The binder covered a mixed surface on UPF0303 protein YPA_2026 from Yersinia pestis. Loops rich in glycine and alanine offered exposed backbone for hydrogen bonds, a tryptophan and nearby leucines formed a hydrophobic patch, and several helices presented acidic side chains. All structures and outcomes described here came from computation, not from measurement.

Target sequence: MNLQQQLAYCQQHQQRLQLRHFDNETAWQLGEKIKRQAEKQGVALAIDITVNHQTLFSYAMAGTCAENQDWLRRKRNVVELLSTSSYAAGLMLQQRETSLDARYGVSLRDYAALGGAFPLQIKQAGIIGSVNVSGAPHLDDHNLLLQVLADFVGLPTGSIELLTPLTPLSA

The starting design was a 68-residue, three-helix minibinder: RRLTGEEAYYEVQYRALLALQGDPDKLEAYLLERIAEAEEQRAIYGPSPLGSPADHYRQILARLRASQ

The predicted pose of the binder on its target:
Amino acid sequence: MNLQQQLAYCQQHQQRLQLRHFDNETAWQLGEKIKRQAEKQGVALAIDITVNHQTLFSYAMAGTCAENQDWLRRKRNVVELLSTSSYAAGLMLQQRETSLDARYGVSLRDYAALGGAFPLQIKQAGIIGSVNVSGAPHLDDHNLLLQVLADFVGLPTGSIELLTPLTPLSA
Amino acid sequence: RRLTGEEAYYEVQYRALLALQGDPDKLEAYLLERIAEAEEQRAIYGPSPLGSPADHYRQILARLRASQ
């Protein structure tokens, strides 16, 4: 995929991956599903679900470390700042040839525009928080969240297009 | 002889990742890929006071290679 194709898919995915309702039990169920999908894919992730700045689910799969948690926090902060996935934020910055610190005046110590954080959005109510992972290559982190969320909201298998690696700028 | 707390910690991480990967060759590839990505991300976003995932994965890689 090129940059424009990935941006278009990110916009479509955020529009389609909305929940009907969300409560603390939903956070448990979603977090458990992420862990099970990570096990199925053979990857170890730090997992976090945060609503209104309150962590409702946190799990560190064996094989992860404190630094994975720190990367997770930096990616979560991007979702909170920009109301987009942390992967989409990275694409937007690349398109505009800028950086988080240059454009938004934030520190790269606390913000990372890398895949692995996704807005939790309730239909007709807006964004309430985020679902966040760290521990795989950042495109794989992002695609794992897409896959789990698509299944969680009841979309048919294969109804969303996962992102393929970004190709260099095409003429 | 009982393992130190640090040695016991990395033994747990090693065994867990080996179980996820299924064999030592896959685990080595997994760890090398994670190390490479963690170093690339650190070069862009700077260090963390908590350390680096690369150092964590290198400890697990050393444990894997000691068992080969």
């Amino acid at each position: 995929m090129n940059l424009q194709q990935q941006l278009a898919y990110c916009q479509q995915h955020q529009q389609r991956l909305q929940l009907r309702h969300f409560d603390n039990e939903t956070a448990w169920q979603l977090g458990e599903k992420i862990k099970r999908q990570a096990e199925k894919q053979g990857v170890a992730l730090a997992i976090d679900i945060t609503v209104n700045h309150q962590t409702l689910f946190s799990y560190a799969m064996a094989g992860t470390c404190a630094e994975n948690q720190d990367w997770l926090r930096r990616k979560r902060n991007v979702v909170e700042l920009l109301s987009t996935s942390s992967y989409a934020a990275g694409l937007m910055l690349q398109q505009r040839e800028t950086s988080l610190d240059a454009r938004y005046g934030v520190s790269l110590r606390d913000y990372a525009a890398l895949g692995g954080a996704f807005p939790l959005q309730i239909k007709q109510a807006g964004i309430i928080g985020s679902v966040n992972v760290s521990g795989a290559p950042h495109l794989d982190d992002h695609n794992l969240l897409l896959q789990v969320l698509a299944d969680f909201v009841g979309l048919p298998t294969g109804s969303i297009e996962l992102l393929t690696p970004l190709t260099p700028l095409s003429a | 002889r009982r393992l130190t707390g640090e040695e016991a910690y990395y033994e747990v991480q090693y065994r867990a990742l080996l179980a996820l990967q299924g064999d030592p060759d896959k685990l080595e590839a997994y760890l090398l890929e994670r190390i490479a990505e963690a170093e690339e991300q650190r070069a862009i976003y700077g260090p963390s006071p908590l350390g680096s995932p690369a150092d964590h994965y290198r400890q697990i890689l050393a444990r894997l290679r000691a068992s080969q």

Its first helix lay against target residues Gly42, Ala62 and Gly63. The second ran past the target's Pro137 to the hydrophobic patch around Trp71, while the following loop and the start of the third helix met the stretch containing target Glu67 and Asp70. Each variant was built on and compared with the best design so far, called the parent. All substitutions were in the binder.

The first variant was Tyr9→Val + Glu33→Val + Tyr45→Trp. Tyr9, in the first helix, only grazed target Thr64 and Cys65. In the second helix, Glu33 brushed target Pro137, and Tyr45 lay against target Trp71, Leu108, Ala112 and Leu114 while hydrogen bonding to the Ala113 backbone.

The combination was predicted to be neutral, and the parent was retained. Val9 made no lasting contact, and Val33 rested on Pro137. Trp45 reached target Leu100 and made a backbone hydrogen bond to target Arg74, but gave up Leu114 and the bond to Ala113. The patch appeared to accept another aromatic ring, perhaps with gains and losses cancelling.

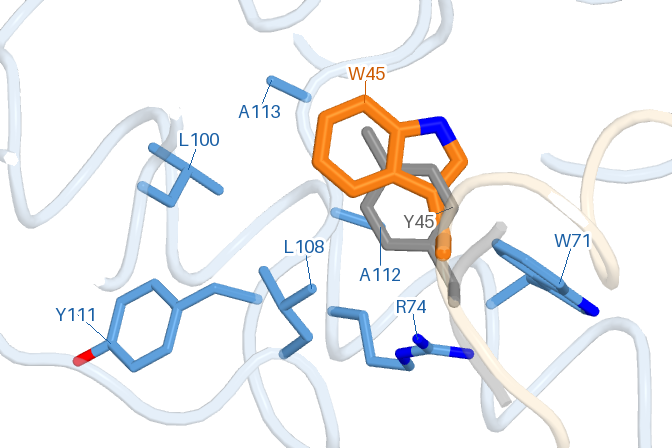
Tyr45→Trp near target Trp71, Leu100, Leu108 and Ala113, with the old side chain gray, the new one orange and target residues blue. Throughout, dashed lines are the polar contacts of just the one model drawn; the text follows the consensus of the predictions, so the two can differ.

Pro49→Tyr replaced a loop residue that leaned on target Arg109. This variant underperformed badly in silico and was dropped. It could not be placed reliably on the target, so no new contacts could be trusted. Proline restricts the backbone, and the loop may have relied on that restraint or lacked room for a large ring.

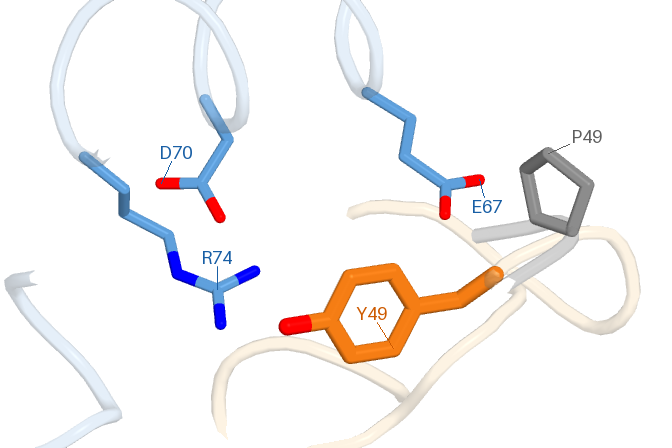
Pro49→Tyr with target Glu67, Asp70 and Arg74, the parent superimposed on the variant.

In the second helix, Glu37→Phe changed a residue that touched target Pro137 and hydrogen bonded to the backbone of target His138. Predicted binding was weaker, so glutamate stayed. The ring contacted target Ala136, Pro137 and His138 but could not make the hydrogen bond. Farther away, binder Ser48 lost its bond to target Asp70, and binder Leu50 left target Ala66. A bulky nonpolar group may have suited this backbone-lined site poorly and shifted the binder.

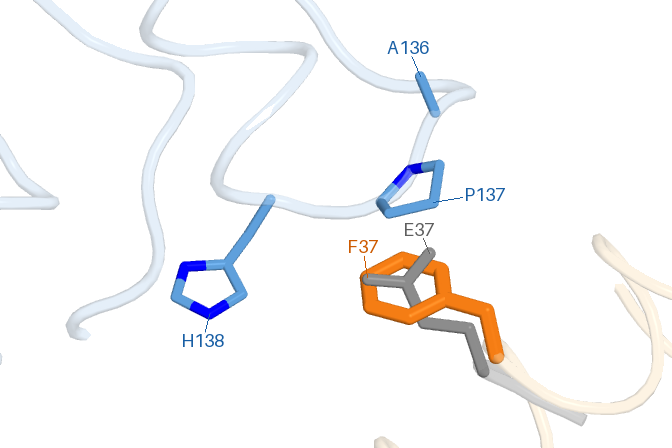
Glu37→Phe beside target Ala136, Pro137 and His138.

Ala16→Gln + Ile60→His altered the first and third helices. Ala16 sat against target Ala62, and Ile60 just reached target Gly63. The pair ranked far lower, gave no dependable binding arrangement and was discarded. Glutamine may have been too large for the close approach to Ala62, or histidine may have disturbed the binder's own packing, but the two effects could not be separated.

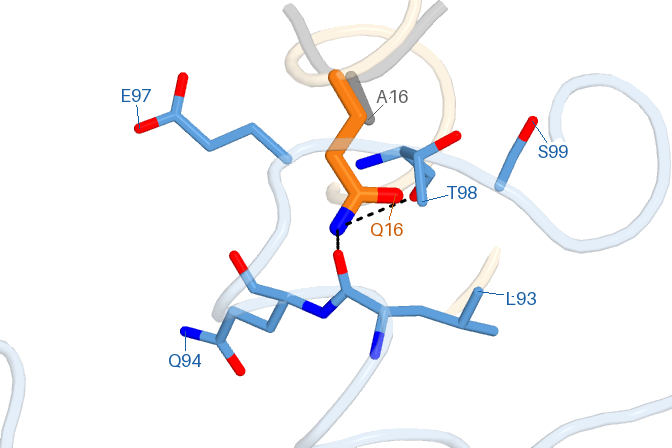
Ala16→Gln with target Leu93, Gln94 and Glu97, the parent superimposed on the variant.

Ile44→Leu exchanged isomers at a second-helix position that skimmed target Leu108. The variant ranked slightly higher and became the parent. Leu44 was just as marginal a contact, although binder Leu20 now touched target Val43, and binder Glu33 settled on target Pro137, close to the like charge of target Asp140. Local contacts did not explain the gain; leucine's greater preference for helices was one possible cause.

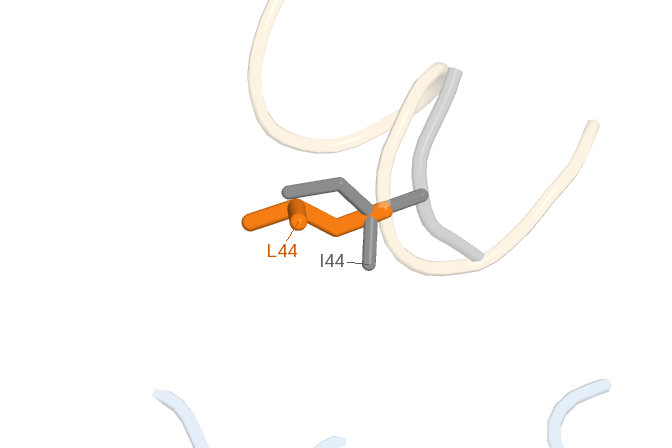
Ile44→Leu, with no target residue near enough to be drawn.

One helical turn away, Gln41→Lys replaced a side chain lying across target Trp71 and Leu114. This design was predicted to bind more tightly, and the lysine was carried forward. It kept the same two partners, while a few contacts elsewhere disappeared, including the bond from binder Ser48 to target Asp70. The contacts thus offered no clear explanation. Lysine can lay its methylene chain along an aromatic ring and present a positive charge, either of which might have helped.

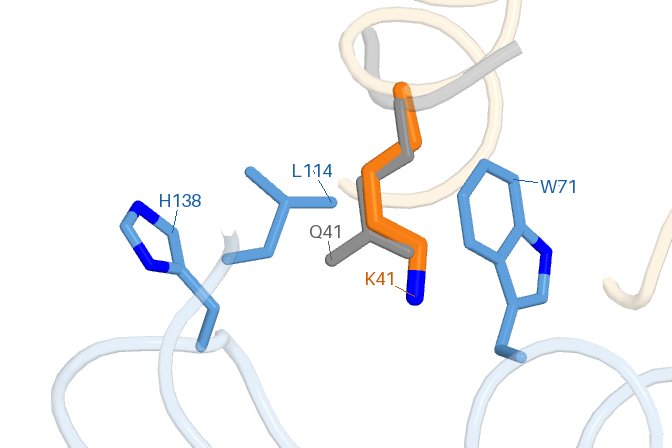
Gln41→Lys alongside target Trp71, Leu114 and His138.

Glu37→Asn + Tyr45→Arg changed two second-helix residues that hydrogen bonded to target backbone, at His138 and Ala113 respectively, with the tyrosine also occupying the hydrophobic patch. The pair was predicted to be strongly deleterious and was not kept. The binder adopted a different placement, in which neither new residue held a consistent contact. Putting a charged group in place of the ring was a plausible cause, though the asparagine could also have contributed.

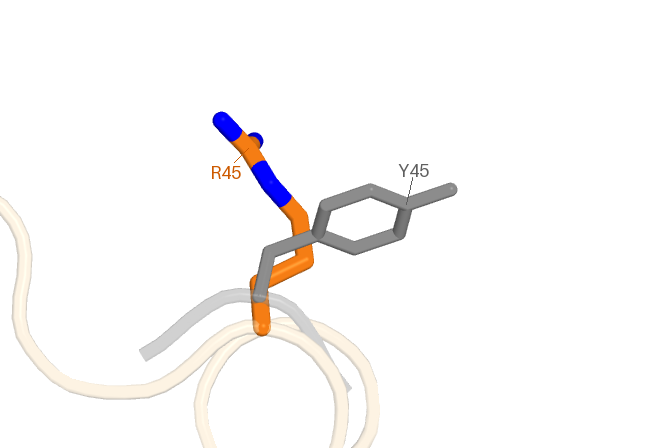
Tyr45→Arg, with the parent superimposed on the variant and no target residue within drawing range.

Ile60→Tyr concerned a third-helix residue that had no stable target contact in this parent. The ranking was essentially unchanged, and isoleucine remained. Tyrosine did not engage the target either. Binder Pro53 gained a contact with target Cys65, while binder Gln13 and His56 each lost an interaction with target Gly63. Position 60 seemed to contribute little directly to the interface.

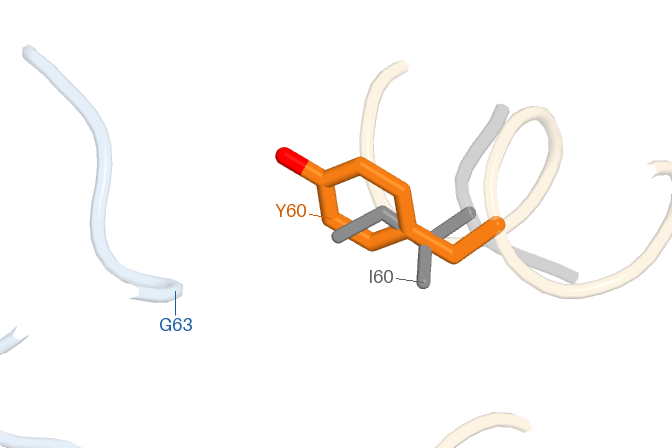
Ile60→Tyr near target Gly63.

Glu33→Arg + Glu37→Asp replaced two glutamates that both touched target Pro137. Glu33 also lay near target Asp140, and Glu37 bonded to the backbone of target His138. The variant slightly outperformed the parent in silico and took its place.

Arg33 formed a salt bridge with Asp140. The shorter Asp37 kept Pro137 but lost the His138 bond, and binder Lys41 gained a hydrogen bond to the backbone of target Ala136. Turning repulsion into attraction was a likely benefit, although neither substitution was tested alone. The His138 bond was evidently dispensable here, so its loss might not fully explain the earlier phenylalanine result.

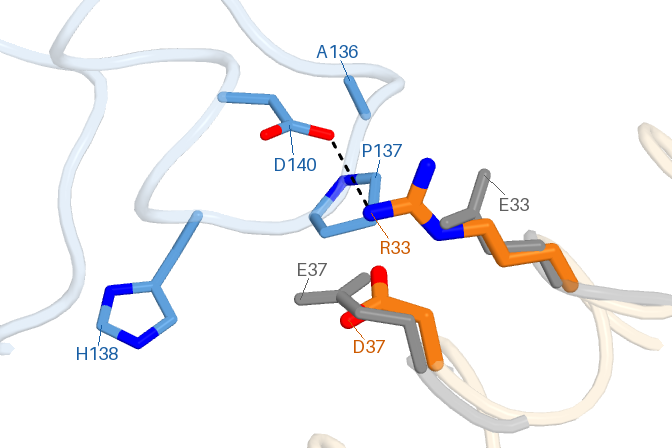
Glu33→Arg + Glu37→Asp with target Ala136, Pro137, His138 and Asp140.

Lys41→Ala shortened the side chain that now touched target Trp71 and Leu114 and bonded to target Ala136. The design was predicted to bind more weakly, and lysine was retained. Alanine still met Trp71 but reached neither of the other two, and new contacts from binder Arg34, Tyr45 and Gly46 did not make up the difference. This suggested that position 41 needed length.

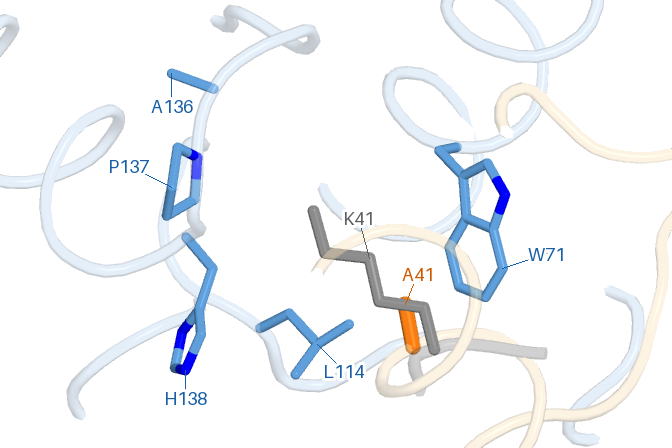
Lys41→Ala with target Trp71, Leu114 and Ala136.

Gln13→Met + Leu44→Trp came next. Gln13, in the first helix, touched target Gly63 and hydrogen bonded to its backbone, whereas Leu44 made only glancing contact with target Leu108. The variant ranked lower and was set aside. Met13 preserved the contact without the hydrogen bond, and Trp44 reached target Leu114 and His138. Either the missing bond or the added bulk could have been responsible; extra hydrophobic contact did not guarantee a better prediction.

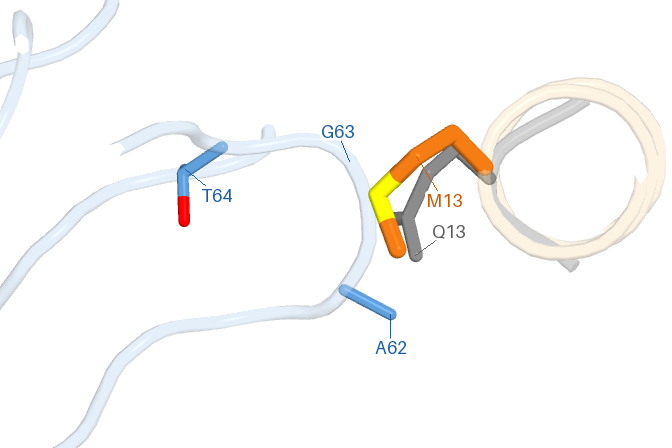
Gln13→Met beside target Ala62, Gly63 and Thr64.

Pro49→Trp returned to the loop residue resting on target Arg109. The substitution was predicted to be deleterious, so proline stayed. Tryptophan maintained the Arg109 contact, the backbone of binder Pro47 bonded to that arginine, and binder Ser48 touched target Glu67 and Asp70. These additions did not account for the decline. With both aromatic replacements faring poorly, loop shape probably mattered more here than contact area.

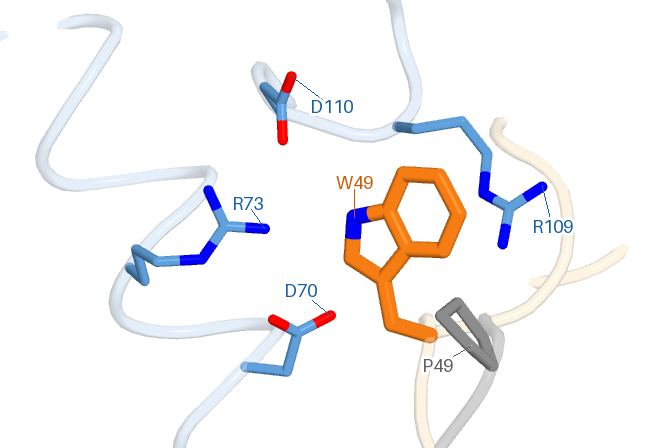
Pro49→Trp near target Asp70, Arg73, Arg109 and Asp110.

Leu32→Glu + Arg42→His + Pro53→Ser involved two helices. In the second, Leu32 had no regular target partner and Arg42 scarcely reached target Trp71. In the third, Pro53 lay against target Glu67 and Trp71. Predicted binding was stronger, and all three substitutions entered the parent.

His42 and Ser53 both contacted and hydrogen bonded to Glu67, the serine using its backbone as well as its side chain. Binder Ser48 added a backbone bond to the same glutamate, while Glu32 stayed out of the interface. Unlike proline, serine has a backbone NH and a hydroxyl to offer a carboxylate. The network around Glu67 probably explained the gain, but no single substitution could be credited.

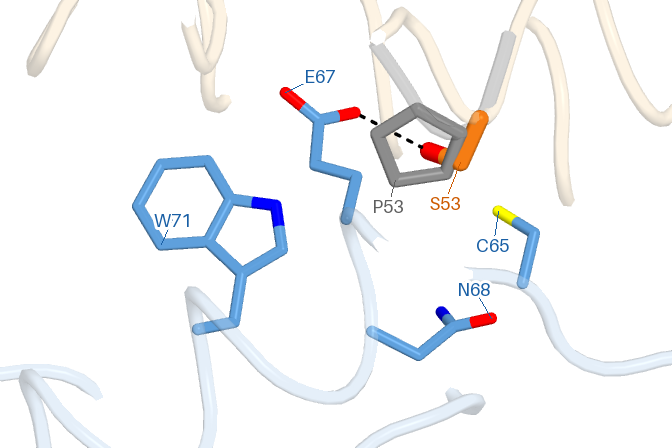
Pro53→Ser with target Cys65, Glu67, Asn68 and Trp71.

In Val12→Ala + Lys41→Gln + Leu44→Thr, neither Val12 in the first helix nor Leu44 had a persistent contact in the parent, while Lys41 engaged target Trp71, Leu114 and Ala136. The variant ranked about level with the parent and was not adopted.

Ala12 remained uninvolved, Thr44 grazed target Leu108, and Gln41 kept the hydrophobic contacts without the Ala136 bond. Binder His56 gained a bond to the backbone of target Thr64, but the Arg33 salt bridge and some first-helix packing were lost. Glutamine seemed long enough for position 41, and lysine's earlier advantage may have depended on context or been offset by the accompanying substitutions.

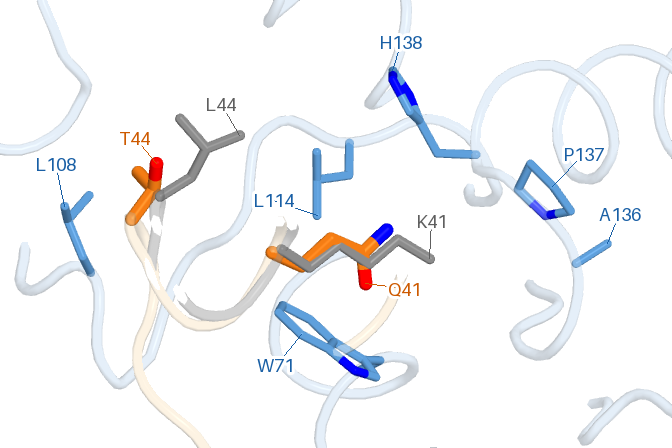
Lys41→Gln + Leu44→Thr with target Trp71, Leu108, Leu114 and Ala136.

The best design overall therefore carried Leu32→Glu + Glu33→Arg + Glu37→Asp + Gln41→Lys + Arg42→His + Ile44→Leu + Pro53→Ser. It ranked far higher than the starting design, and its interface was predicted with confidence.

Final sequence: RRLTGEEAYYEVQYRALLALQGDPDKLEAYLERRIADAEEKHALYGPSPLGSSADHYRQILARLRASQ

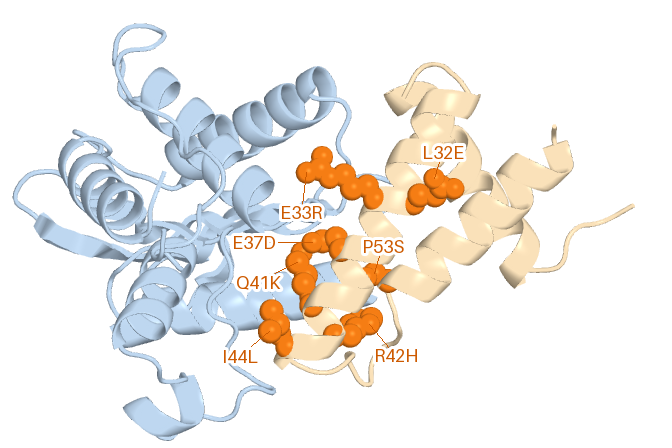
The final complex, with the target pale blue, the binder pale orange and side chains that differ from the start as orange spheres.

Taken together, the predictions favored a binder that covered the target's Trp71 patch with an aromatic residue at position 45 and a long side chain at 41, lysine or in some settings glutamine. Around that center, they favored hydrogen bond donors at binder positions 42 and 53 facing target Glu67, a positive charge at 33 opposite target Asp140, and an acidic residue at 37 beside target Pro137, although these preferences came largely from combined substitutions. Binder Gln13, Gln21, Tyr30, Arg34 and His56 bonded to exposed target backbone, with Ala16, Leu17 and Leu20 supplying nonpolar contact; most of these were never varied.

The predictions disfavored aromatic replacements for binder Pro49, phenylalanine at 37 and alanine at 41. They also disfavored the pairs Asn37 with Arg45, Gln16 with His60, and Met13 with Trp44. On this surface, the models tended to reward matching the target's charges and hydrogen bonding groups over adding bulk.